The target is the high-potential iron-sulfur protein from Rhodovibrio, a small electron carrier built around an iron-sulfur cluster; the sequence shown may be one domain of it.

Target sequence: MSRRGFFGRAFATGAVALGAAKILSSREAHAQKAPKQAVQYQENPKGDQHCANCQFWIAPEGGSEMGQCQIVQGEISPDAWCNLWAKA

The site combines a short helical stretch, Gln37 to Val39, with surrounding loops. Lys33, Ala34 and Pro35 lead into the helix, Gln55 and Phe56 lie on one loop, Gln70 and Ile71 on another, and Asn83, Leu84 and Trp85 on a third. It is a mixed surface: greasy patches sit beside side chains and backbone groups that can hydrogen-bond.

The binder is a nanobody, a single antibody domain that reaches its target mainly through three loops, CDR1, CDR2 and CDR3. Its residues are numbered straight along the chain, not by an antibody scheme.

Starting binder: EVQLVESGGGLVQAGGSLRLSCAASGFDSDHSLWTWYRQAPGKEREWVAAIDYYGVTLYADSVKGRFTISRDNSKNTVYLQMNSLKPEDTAVYYCNVILYGRGEPPLSYWGQGTQVTVSS

Predicted starting complex, target first:
């Protein structure tokens, strides 16, 4: 039950049409991630900064080379960078 | 709690202009990524423009040169100026903010959307 309609509010009104009024906002179900284009993503480090030393880095499993990011969509190279970088 | 309120949508003739606003309240982080997305009927939501914490602006190729994103920090509001509008710009436009502070998980918030309709 990961539902946190920001207006449990709407459910007060929708209590009526609720059966049919699906909650389309699923902010609490998934964090919507930004596309690489929106954050100046580059495949190379910027100085000493790179995804593998960023606080938002999600390390790959097993022998996989590519990981993920809490904020940015898609497969993320550990040597990449974006303008949201923050030291871990 | 964080709330985003979009405004400025409407019906406009091709070649015209609209200015969308996204006013925010209820957050206390100064690190934010503001993004406009749009979704036309039957299509997936697509990214339109972004402005980062430092004020750097980025645009999708389909709107580059016609749309301008800007921010007024004193009003906690982000704008999307849309010029030279085309029928293919018809969509519901959504404002999104991602808040990311040091040592805290990122949080993402959406507005309800505002309809833009461009008639030929």
């Amino acid at each position: 039950m990961s539902r946190r309609g920001f207006f449990g509010r709407a459910f007060a009104t929708g209590a009526v049409a609720l059966g049919a009024a699906k909650i389309l906002s699923s902010r609490e179900a998934h964090a919507q991630k930004a596309p690489k284009q929106a954050v100046q993503y580059q495949e190379n480090p910027k100085g000493d900064q790179h995804c593998a030393n960023c606080q938002f880095w999600i390390a790959p499993e097993g022998g996989s080379e590519m990981g993920q990011c809490q904020i940015v969509q898609g497969e993320i190279s550990p040597d990449a960078w974006c303008n949201l970088w923050a030291k871990a | 709690e964080v709330q985003l309120v979009e405004s400025g949508g409407g019906l406009v003739q091709a070649g015209g202009s609209l200015r969308l606003s996204c006013a925010a309240s209820g957050f206390d982080s100064d690190h934010s990524l503001w993004t406009w997305y749009r979704q036309a009927p039957g299509k997936e939501r697509e990214w339109v423009a972004a402005i980062d914490y430092y004020g750097v602006t980025l645009y999708a190729d389909s709107v580059k040169g016609r749309f301008t994103i800007s921010r007024d920090n004193s009003k906690n509001t982000v704008y999307l100026q849309m010029n030279s509008l085309k029928p293919e710009d018809t969509a519901v436009y959504y404002c999104n903010v991602i808040l990311y502070g040091r040592g805290e998980p990122p949080l993402s918030y959406w507005g309800q959307g505002t309809q833009v309709t461009v008639s030929s």

In the starting model, CDR2 covers the helix and reaches Asn83, while CDR3 lies over Phe56 and Ile71. Every structure and outcome here is a prediction model's opinion of the interface, not something measured at the bench. Each step is compared with the reference, the best design so far.

The first step is Ala50Lys + Asp52Ser, both in CDR2. The pair is predicted to be badly damaging, and the reference stays. In the reference, the binder's Ala50 rests against the target's Ala38, and Asp52 hydrogen-bonds to the target's Asn83. With both replacements the model no longer settles on a believable placement, so no new contacts can be read. A long, charged lysine probably suits the small space beside Ala38 poorly, but the pair does not show which replacement does the harm.

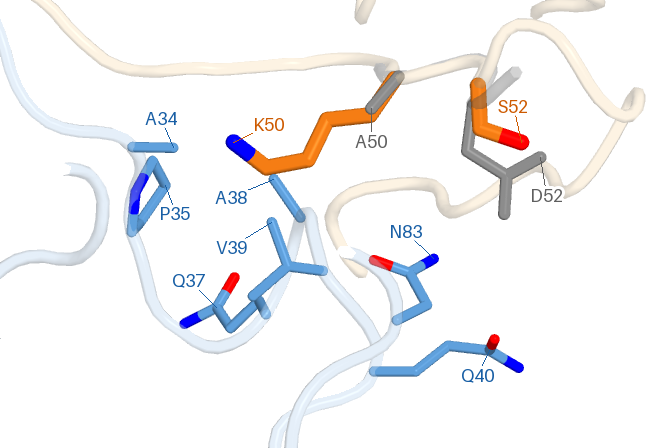
Ala50Lys + Asp52Ser, with the old side chains in gray, the new ones in orange and the target's residues in blue, among them Ala38 and Asn83; the variant is laid onto the earlier design's pose. In every panel, a dashed line is a polar contact in that particular model; the text counts only contacts that most of the models share.

Next comes Ser29Val + Leu58Ser, one replacement in CDR1 and one in CDR2. Predicted binding is stronger, and both replacements carry forward into a new reference. Position 29 has no steady target contact before or after. Leu58 lies against the target's Ala38, Val39 and Gln40, whereas Ser58 only grazes Gln37, Ala38 and Gln40, and the binder's pose shifts. The contacts alone do not explain the gain; a small polar side chain may simply sit more easily near the two glutamines.

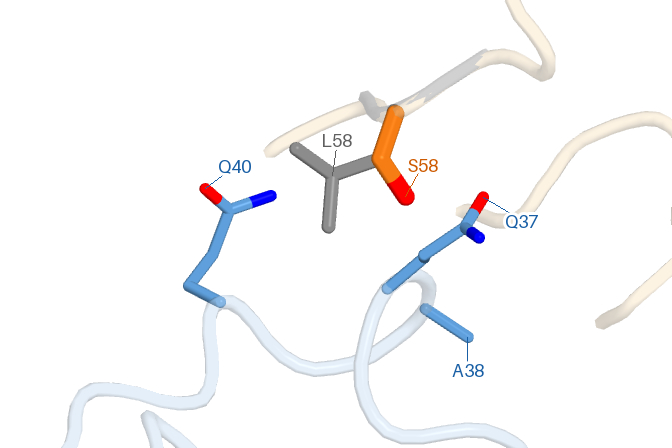
Leu58Ser beside the target's Gln37, Ala38 and Gln40, with the old binder laid onto the new pose.

Ser108Asn, late in CDR3, is the third step. It is predicted to be tolerated, with essentially no change, and the reference keeps Ser108. The serine touches the target's Gln32; the asparagine side chain hydrogen-bonds to that residue's backbone instead. Other contacts appear as the pose shifts, including one from the binder's Ser58 to the backbone of the target's Gln37. Why these additions bring no predicted gain is not clear from the contacts.

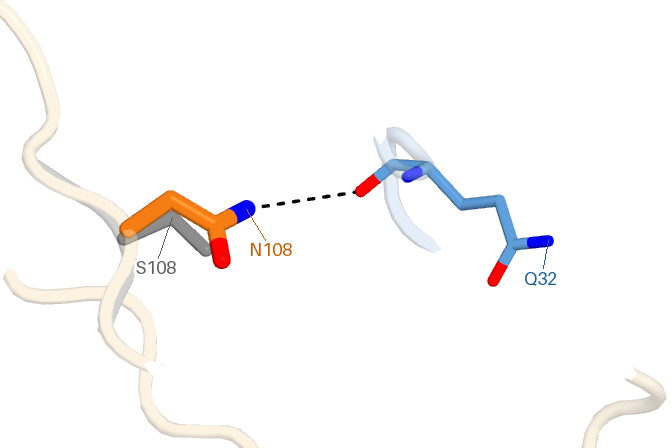
Ser108Asn beside the target's Gln32, with the old binder laid onto the new pose.

The fourth step joins Asp52Ala in CDR2 to Gly101Ala in CDR3. Predicted binding is weaker, and neither replacement is kept. Asp52 hydrogen-bonds to the target's Asn83, while Ala52 only brushes Asn83 and Leu84. At position 101, glycine and alanine alike make slight contact with the target's Gln55. Losing the polar partner for Asn83 is a plausible reason, though the two replacements are not separated.

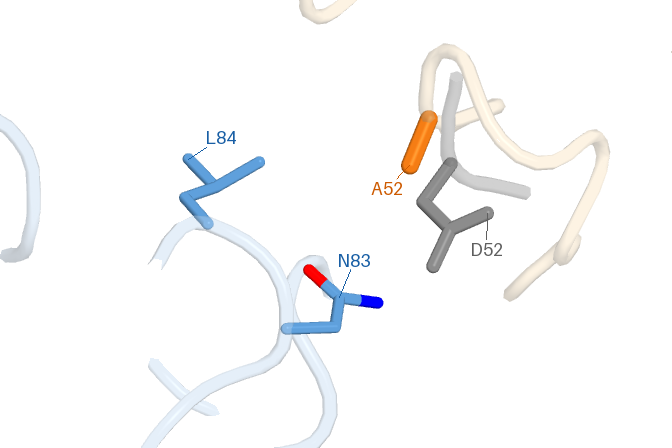
Asp52Ala beside the target's Asn83 and Leu84.

In the fifth step, Val29Ser + Tyr100Leu + Leu107Glu changes CDR1 once and CDR3 twice. The trio is expected neither to help nor to hurt noticeably, so the reference stands. Position 29 again lacks a steady contact. Leu100 still covers the same target residues as Tyr100: Phe56, Ile71 and Leu84. Leu107 packs against the target's Ala29, and Glu107 loses that touch. The binder's Leu33 gains contact with Leu84 while its Ile98 leaves Ile71, so gains and losses may roughly cancel.

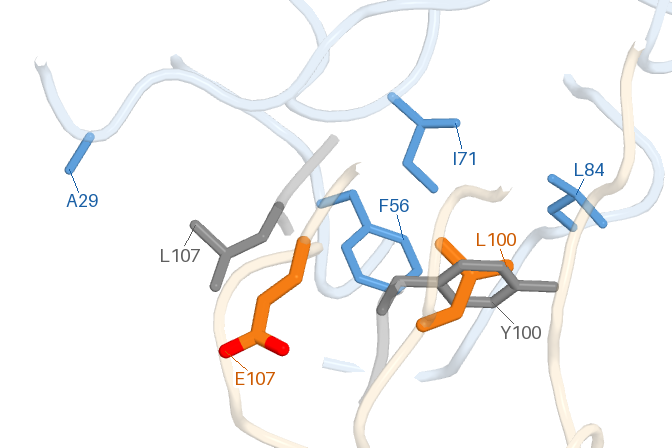
Tyr100Leu + Leu107Glu beside the target's Ala29, Phe56, Ile71 and Leu84.

The sixth step is Val56Thr + Ser58Asp + Tyr100Leu, two replacements in CDR2 and one in CDR3. Together they are expected to hurt severely, and none is adopted. Before the change, Val56 lightly meets the target's Gln40 and Asn83, Ser58 grazes the helix, and Tyr100 covers Phe56, Ile71 and Leu84. Afterward the model finds no placement it trusts. Since Tyr100Leu is also part of the tolerated trio, the new CDR2 side chains may matter more here, but nothing isolates them.

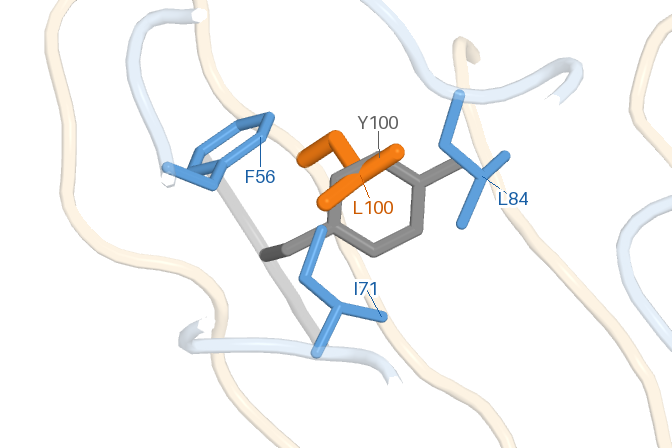
Tyr100Leu beside the target's Phe56, Ile71 and Leu84.

His31Arg + Tyr53His + Tyr54Lys alters CDR1 once and CDR2 twice. This set is predicted to be advantageous, and all three replacements enter the reference. None of the old side chains has a steady target contact. Lys54 now hydrogen-bonds to both the side chain and the backbone of the target's Asn83 and packs against it; His53 comes lightly near Asn83 and Leu84, and Arg31 remains without a steady contact. Lysine's reach and polarity plausibly suit Asn83, although the gain belongs to the set.

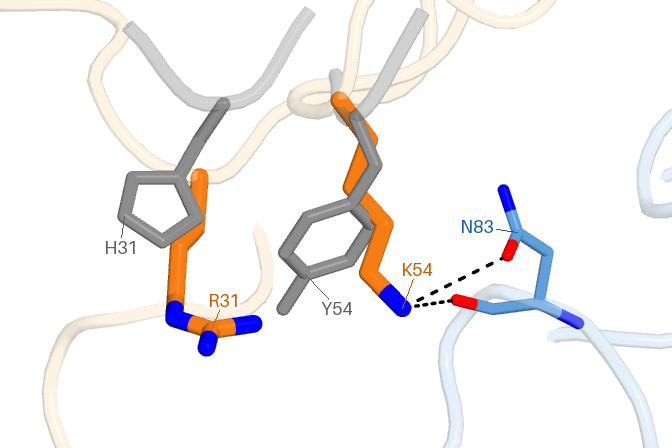
Tyr54Lys + His31Arg, with the target's Asn83.

The eighth step takes Tyr100Leu alone, in the middle of CDR3. Predicted binding is weaker, and Tyr100 stays in the reference. The leucine still packs on the target's Phe56, Ile71 and Leu84, and the binder's Leu33 even gains contact with Leu84. The list of contacts therefore does not account for the loss. One possibility is that leucine, lacking an aromatic ring, covers this greasy patch less well.

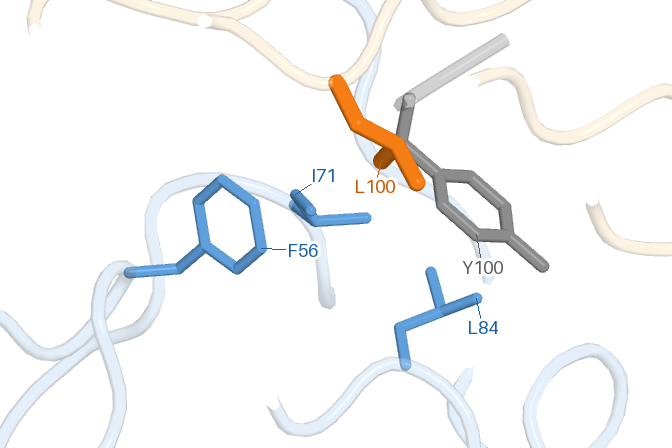
Tyr100Leu, made alone, beside the target's Phe56, Ile71 and Leu84.

Tyr109His, at the end of CDR3, is the ninth step. The model sees no real difference, and the reference keeps Tyr109. The tyrosine only skims the target's Ser26 and Ala29, and the histidine has no steady contact there. With so little contact to lose, this position probably contributes little directly.

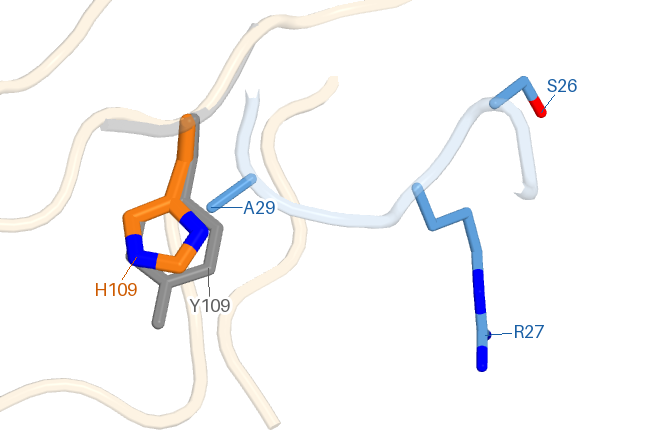
Tyr109His near the target's Ser26, Arg27 and Ala29.

The tenth step, Pro106Tyr, falls in the later part of CDR3. It is predicted to be severely damaging, and Pro106 remains. The proline packs on the target's Phe56, Gln70 and Ile71; the tyrosine instead meets Ala31 and Gln70. The pose shifts, Lys54 loses its hydrogen bonds to Asn83, and Ile98 loses Ile71, while a new backbone bond from the binder's Thr57 to Gln40 does not compensate. Tyrosine may be too bulky for the place the compact proline fills.

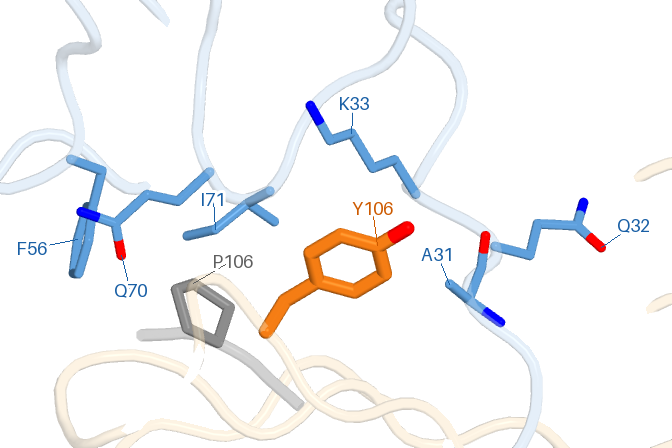
Pro106Tyr beside the target's Ala31, Phe56, Gln70 and Ile71, with Gln32 and Lys33 also drawn.

Lys54Arg, in CDR2, trades one positively charged side chain for another. The replacement is expected to hurt, so Lys54 stays. Arg54 still hydrogen-bonds to the backbone of the target's Asn83, but it loses both the bond to that residue's side chain and the packing against it. Leu33 and Thr57 of the binder pick up contacts with Leu84 and Gln40. Positive charge alone is evidently not enough in this model; the difference in size and shape probably matters.

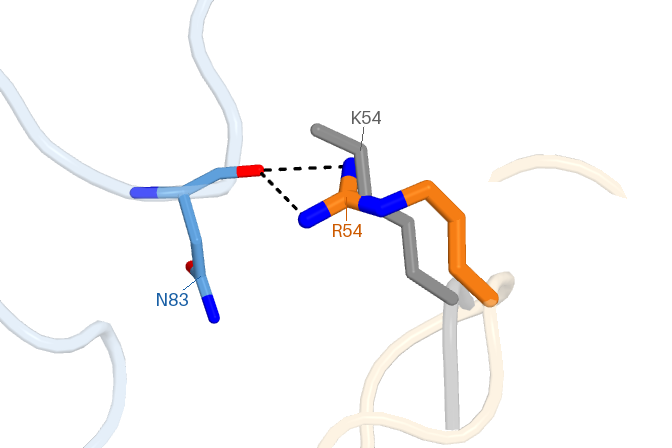
Lys54Arg beside the target's Asn83.

In the twelfth step, Val56Ser changes another CDR2 position. It is predicted to be damaging, and the valine is retained. Val56 packs on the target's Gln40; Ser56 hydrogen-bonds to that same glutamine. Meanwhile Lys54 loses its bond to the side chain of Asn83. A gained polar contact thus does not make up for what is lost, perhaps because valine offers more greasy surface than serine.

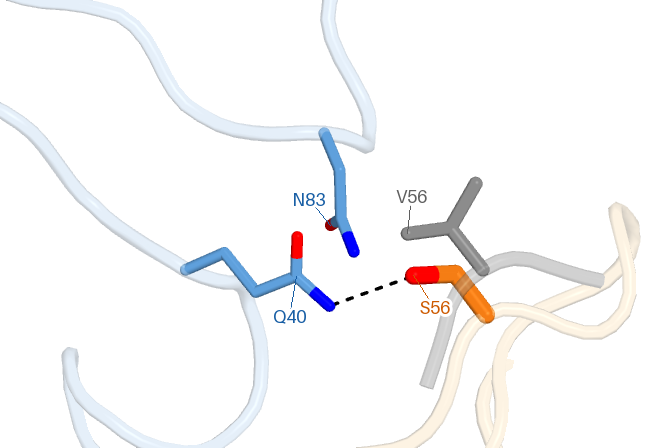
Val56Ser, with the target's Gln40 and Asn83.

Step thirteen combines His53Tyr and Ser58Asp in CDR2 with Tyr100Leu in CDR3. Predicted binding is much weaker, and the reference is unchanged. Tyr53 packs on the target's Leu84, and Asp58 packs on Gln37 and hydrogen-bonds to Gln40, in place of Ser58's bond to the backbone of Gln37. Leu100 keeps its three target contacts, yet Lys54 loses its bond to the side chain of Asn83 and Ile98 leaves Ile71. Tyr100Leu is unfavorable by itself, so it may supply part of the loss; the shares of the other two stay unknown.

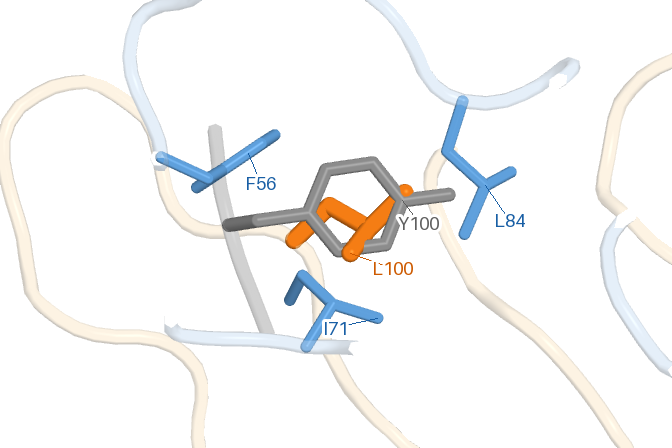
Tyr100Leu beside the target's Phe56, Ile71 and Leu84, in the variant that also carries His53Tyr + Ser58Asp.

Asp52Tyr is a lone CDR2 replacement. It is expected to hurt badly, and Asp52 stays in place. The aspartate hydrogen-bonds to the side chain of the target's Asn83; the tyrosine bonds to that residue's backbone and packs on Asn83 and Leu84. In exchange, Lys54 loses its hydrogen bonds to Asn83 and Val56 loses Gln40. The large ring probably crowds out neighbors that the smaller aspartate leaves room for.

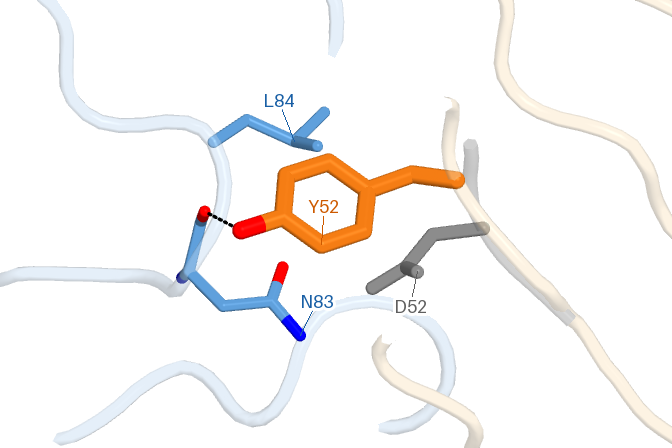
Asp52Tyr beside the target's Asn83 and Leu84.

The fifteenth step returns to CDR3 with Pro106His. Predicted binding is weaker, and the proline is kept. His106 holds on to the target's Gln70 but gives up Phe56 and Ile71. As the pose shifts, CDR2 loses contacts too: Lys54 with the side chain of Asn83, Val56 with Gln40, and Ser58 with the backbone of Gln37. A more polar ring is likely a poorer match for Phe56 and Ile71.

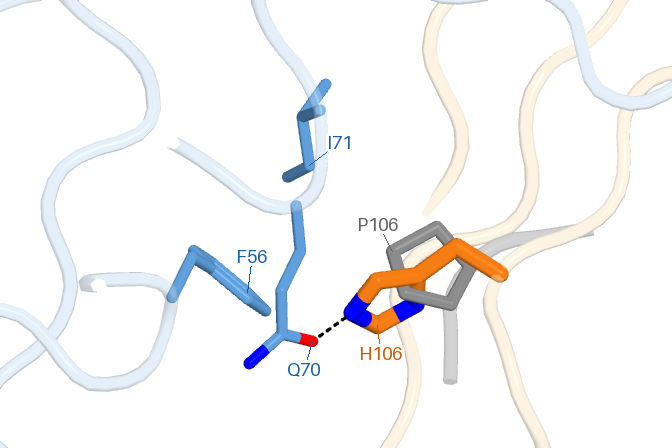
Pro106His beside the target's Phe56, Gln70 and Ile71.

Asn96Gly + Ile98Val works at the start of CDR3. The pair is predicted to be damaging, and the reference keeps both original residues. Asn96 lightly touches the target's Gln32, and Gly96 does not. Ile98 packs on Lys33 and Ile71, while Val98 reaches only Ile71. New backbone hydrogen bonds from the binder's Gly103 and Glu104 to Gln55 fail to offset this in the prediction. Both new residues are smaller, so lost coverage is a reasonable suspicion, with the blame unassigned.

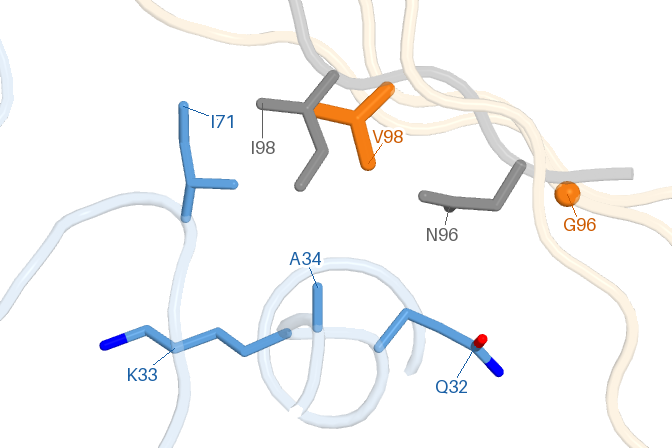
Ile98Val + Asn96Gly beside the target's Gln32, Lys33, Ala34 and Ile71.

Leu33Gly, in CDR1, is the seventeenth step. It is expected to hurt greatly, and Leu33 remains. The leucine lightly touches the target's Ala34, Ala38, Val39 and Leu84, a greasy cluster near the middle of the site. With glycine, the model cannot commit to a placement. Glycine has no side chain to cover those residues, which probably contributes.

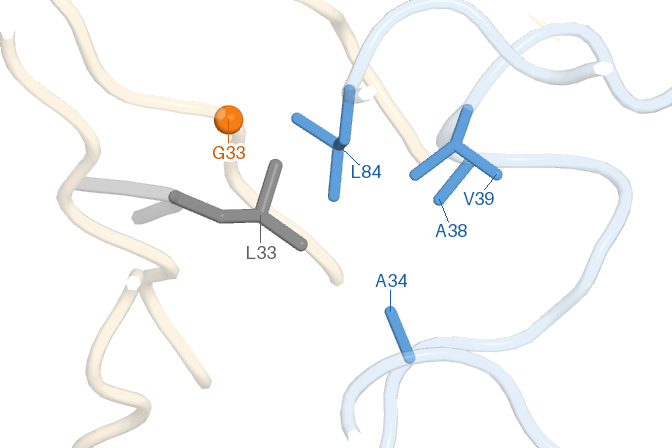
Leu33Gly beside the target's Ala34, Ala38, Val39 and Leu84.

The eighteenth step is Ser58Thr + Pro106Ala + Ser108Val, one replacement in CDR2 and two in CDR3. Predicted binding is weaker, and all three are set aside. Thr58 hydrogen-bonds to the backbone of the target's Ala38 and packs on Ala38 and Gln40, and Val108 still packs on Gln32. Ala106, however, barely meets Gln70 and no longer covers Phe56 or Ile71. Lost coverage at 106 is a likely contributor, since alanine is small, but the trio cannot prove it.

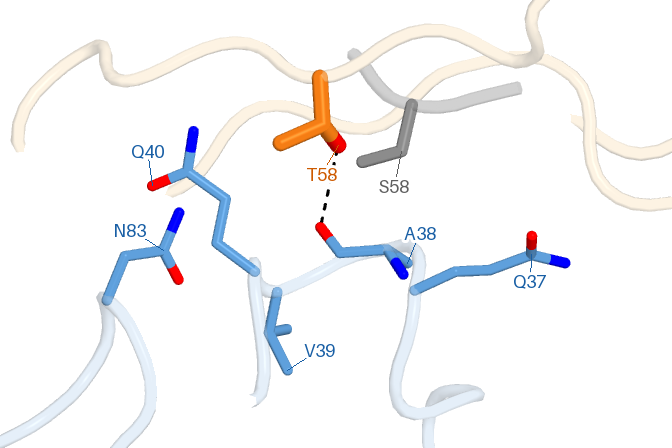
Ser58Thr beside the target's Gln37, Ala38, Val39, Gln40 and Asn83.

Gly101Phe, near the tip of CDR3, is the nineteenth step. It is predicted to be advantageous, and Phe101 joins the reference. Gly101 has no steady target contact; Phe101 hydrogen-bonds through its backbone to the target's Gln55, as do the binder's Gly103 and Glu104. Arg31 also gains a bond to the backbone of Leu84. The aromatic side chain itself is not near the target, so its benefit may be indirect, perhaps by limiting the freedom that glycine gives the loop.

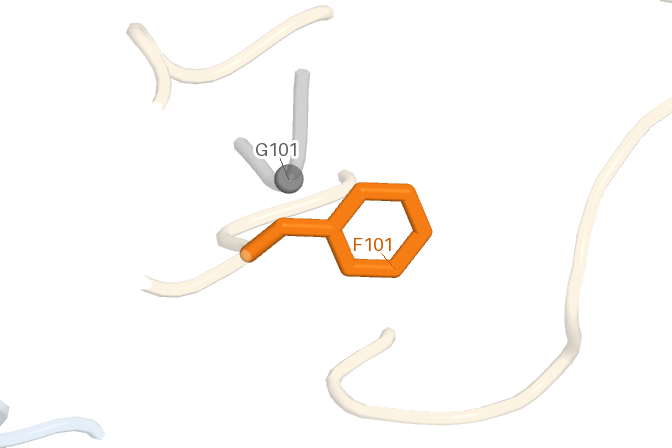
Gly101Phe, where no target residue is close enough to be drawn.

This last reference is the best design overall, with predicted binding far stronger than at the start. It carries Ser29Val, His31Arg, Tyr53His, Tyr54Lys, Leu58Ser and Gly101Phe.

Final binder: EVQLVESGGGLVQAGGSLRLSCAASGFDVDRSLWTWYRQAPGKEREWVAAIDHKGVTSYADSVKGRFTISRDNSKNTVYLQMNSLKPEDTAVYYCNVILYFRGEPPLSYWGQGTQVTVSS

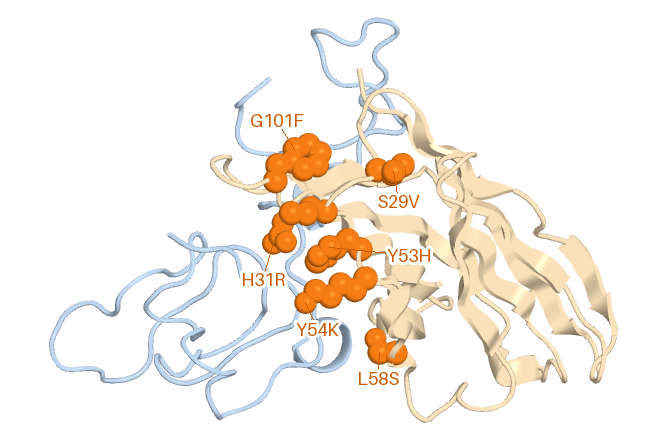
The whole final complex, with the target in pale blue, the binder in pale orange and the side chains that differ from the start shown as orange spheres.

What the predictions favor is a binder that grips Asn83 with polar side chains and covers the greasy patches with well-fitted ones. In CDR2, position 52 wants a small acidic residue: tyrosine alone is strongly unfavorable, and serine and alanine appear only in unfavorable pairs. Position 54 wants lysine, and arginine is no equal substitute. Position 56 prefers the greasy valine to serine. At 58, serine is the best choice seen, but its gain came together with Ser29Val; aspartate and threonine appear only in losing combinations, so their own effects remain open. Ala50 fills a small space by Ala38, where a lysine is a doubtful choice.

In CDR3, Pro106 should cover Phe56 and Ile71: tyrosine and histidine each lose by themselves, and alanine does so in company. Tyr100 is worth keeping for the same patch, since leucine alone is unfavorable even though one combination tolerates it. Ile98 probably deserves its full size, though valine was tried only alongside Asn96Gly. Phenylalanine at 101 is favored on its own evidence, apparently by helping the loop's backbone meet Gln55. In CDR1, Leu33 should stay greasy rather than shrink to glycine, and Arg31 finally reaches the backbone of Leu84 and Trp85. Positions 108 and 109 look more forgiving, with Ser108Asn and Tyr109His each nearly neutral.

The broader caution is that a new contact is not automatically a gain. Several replacements add a hydrogen bond or packing near their own position yet are predicted to weaken binding, often while Lys54 loses part of its hold on Asn83. A replacement here is best judged by what it does to the whole interface.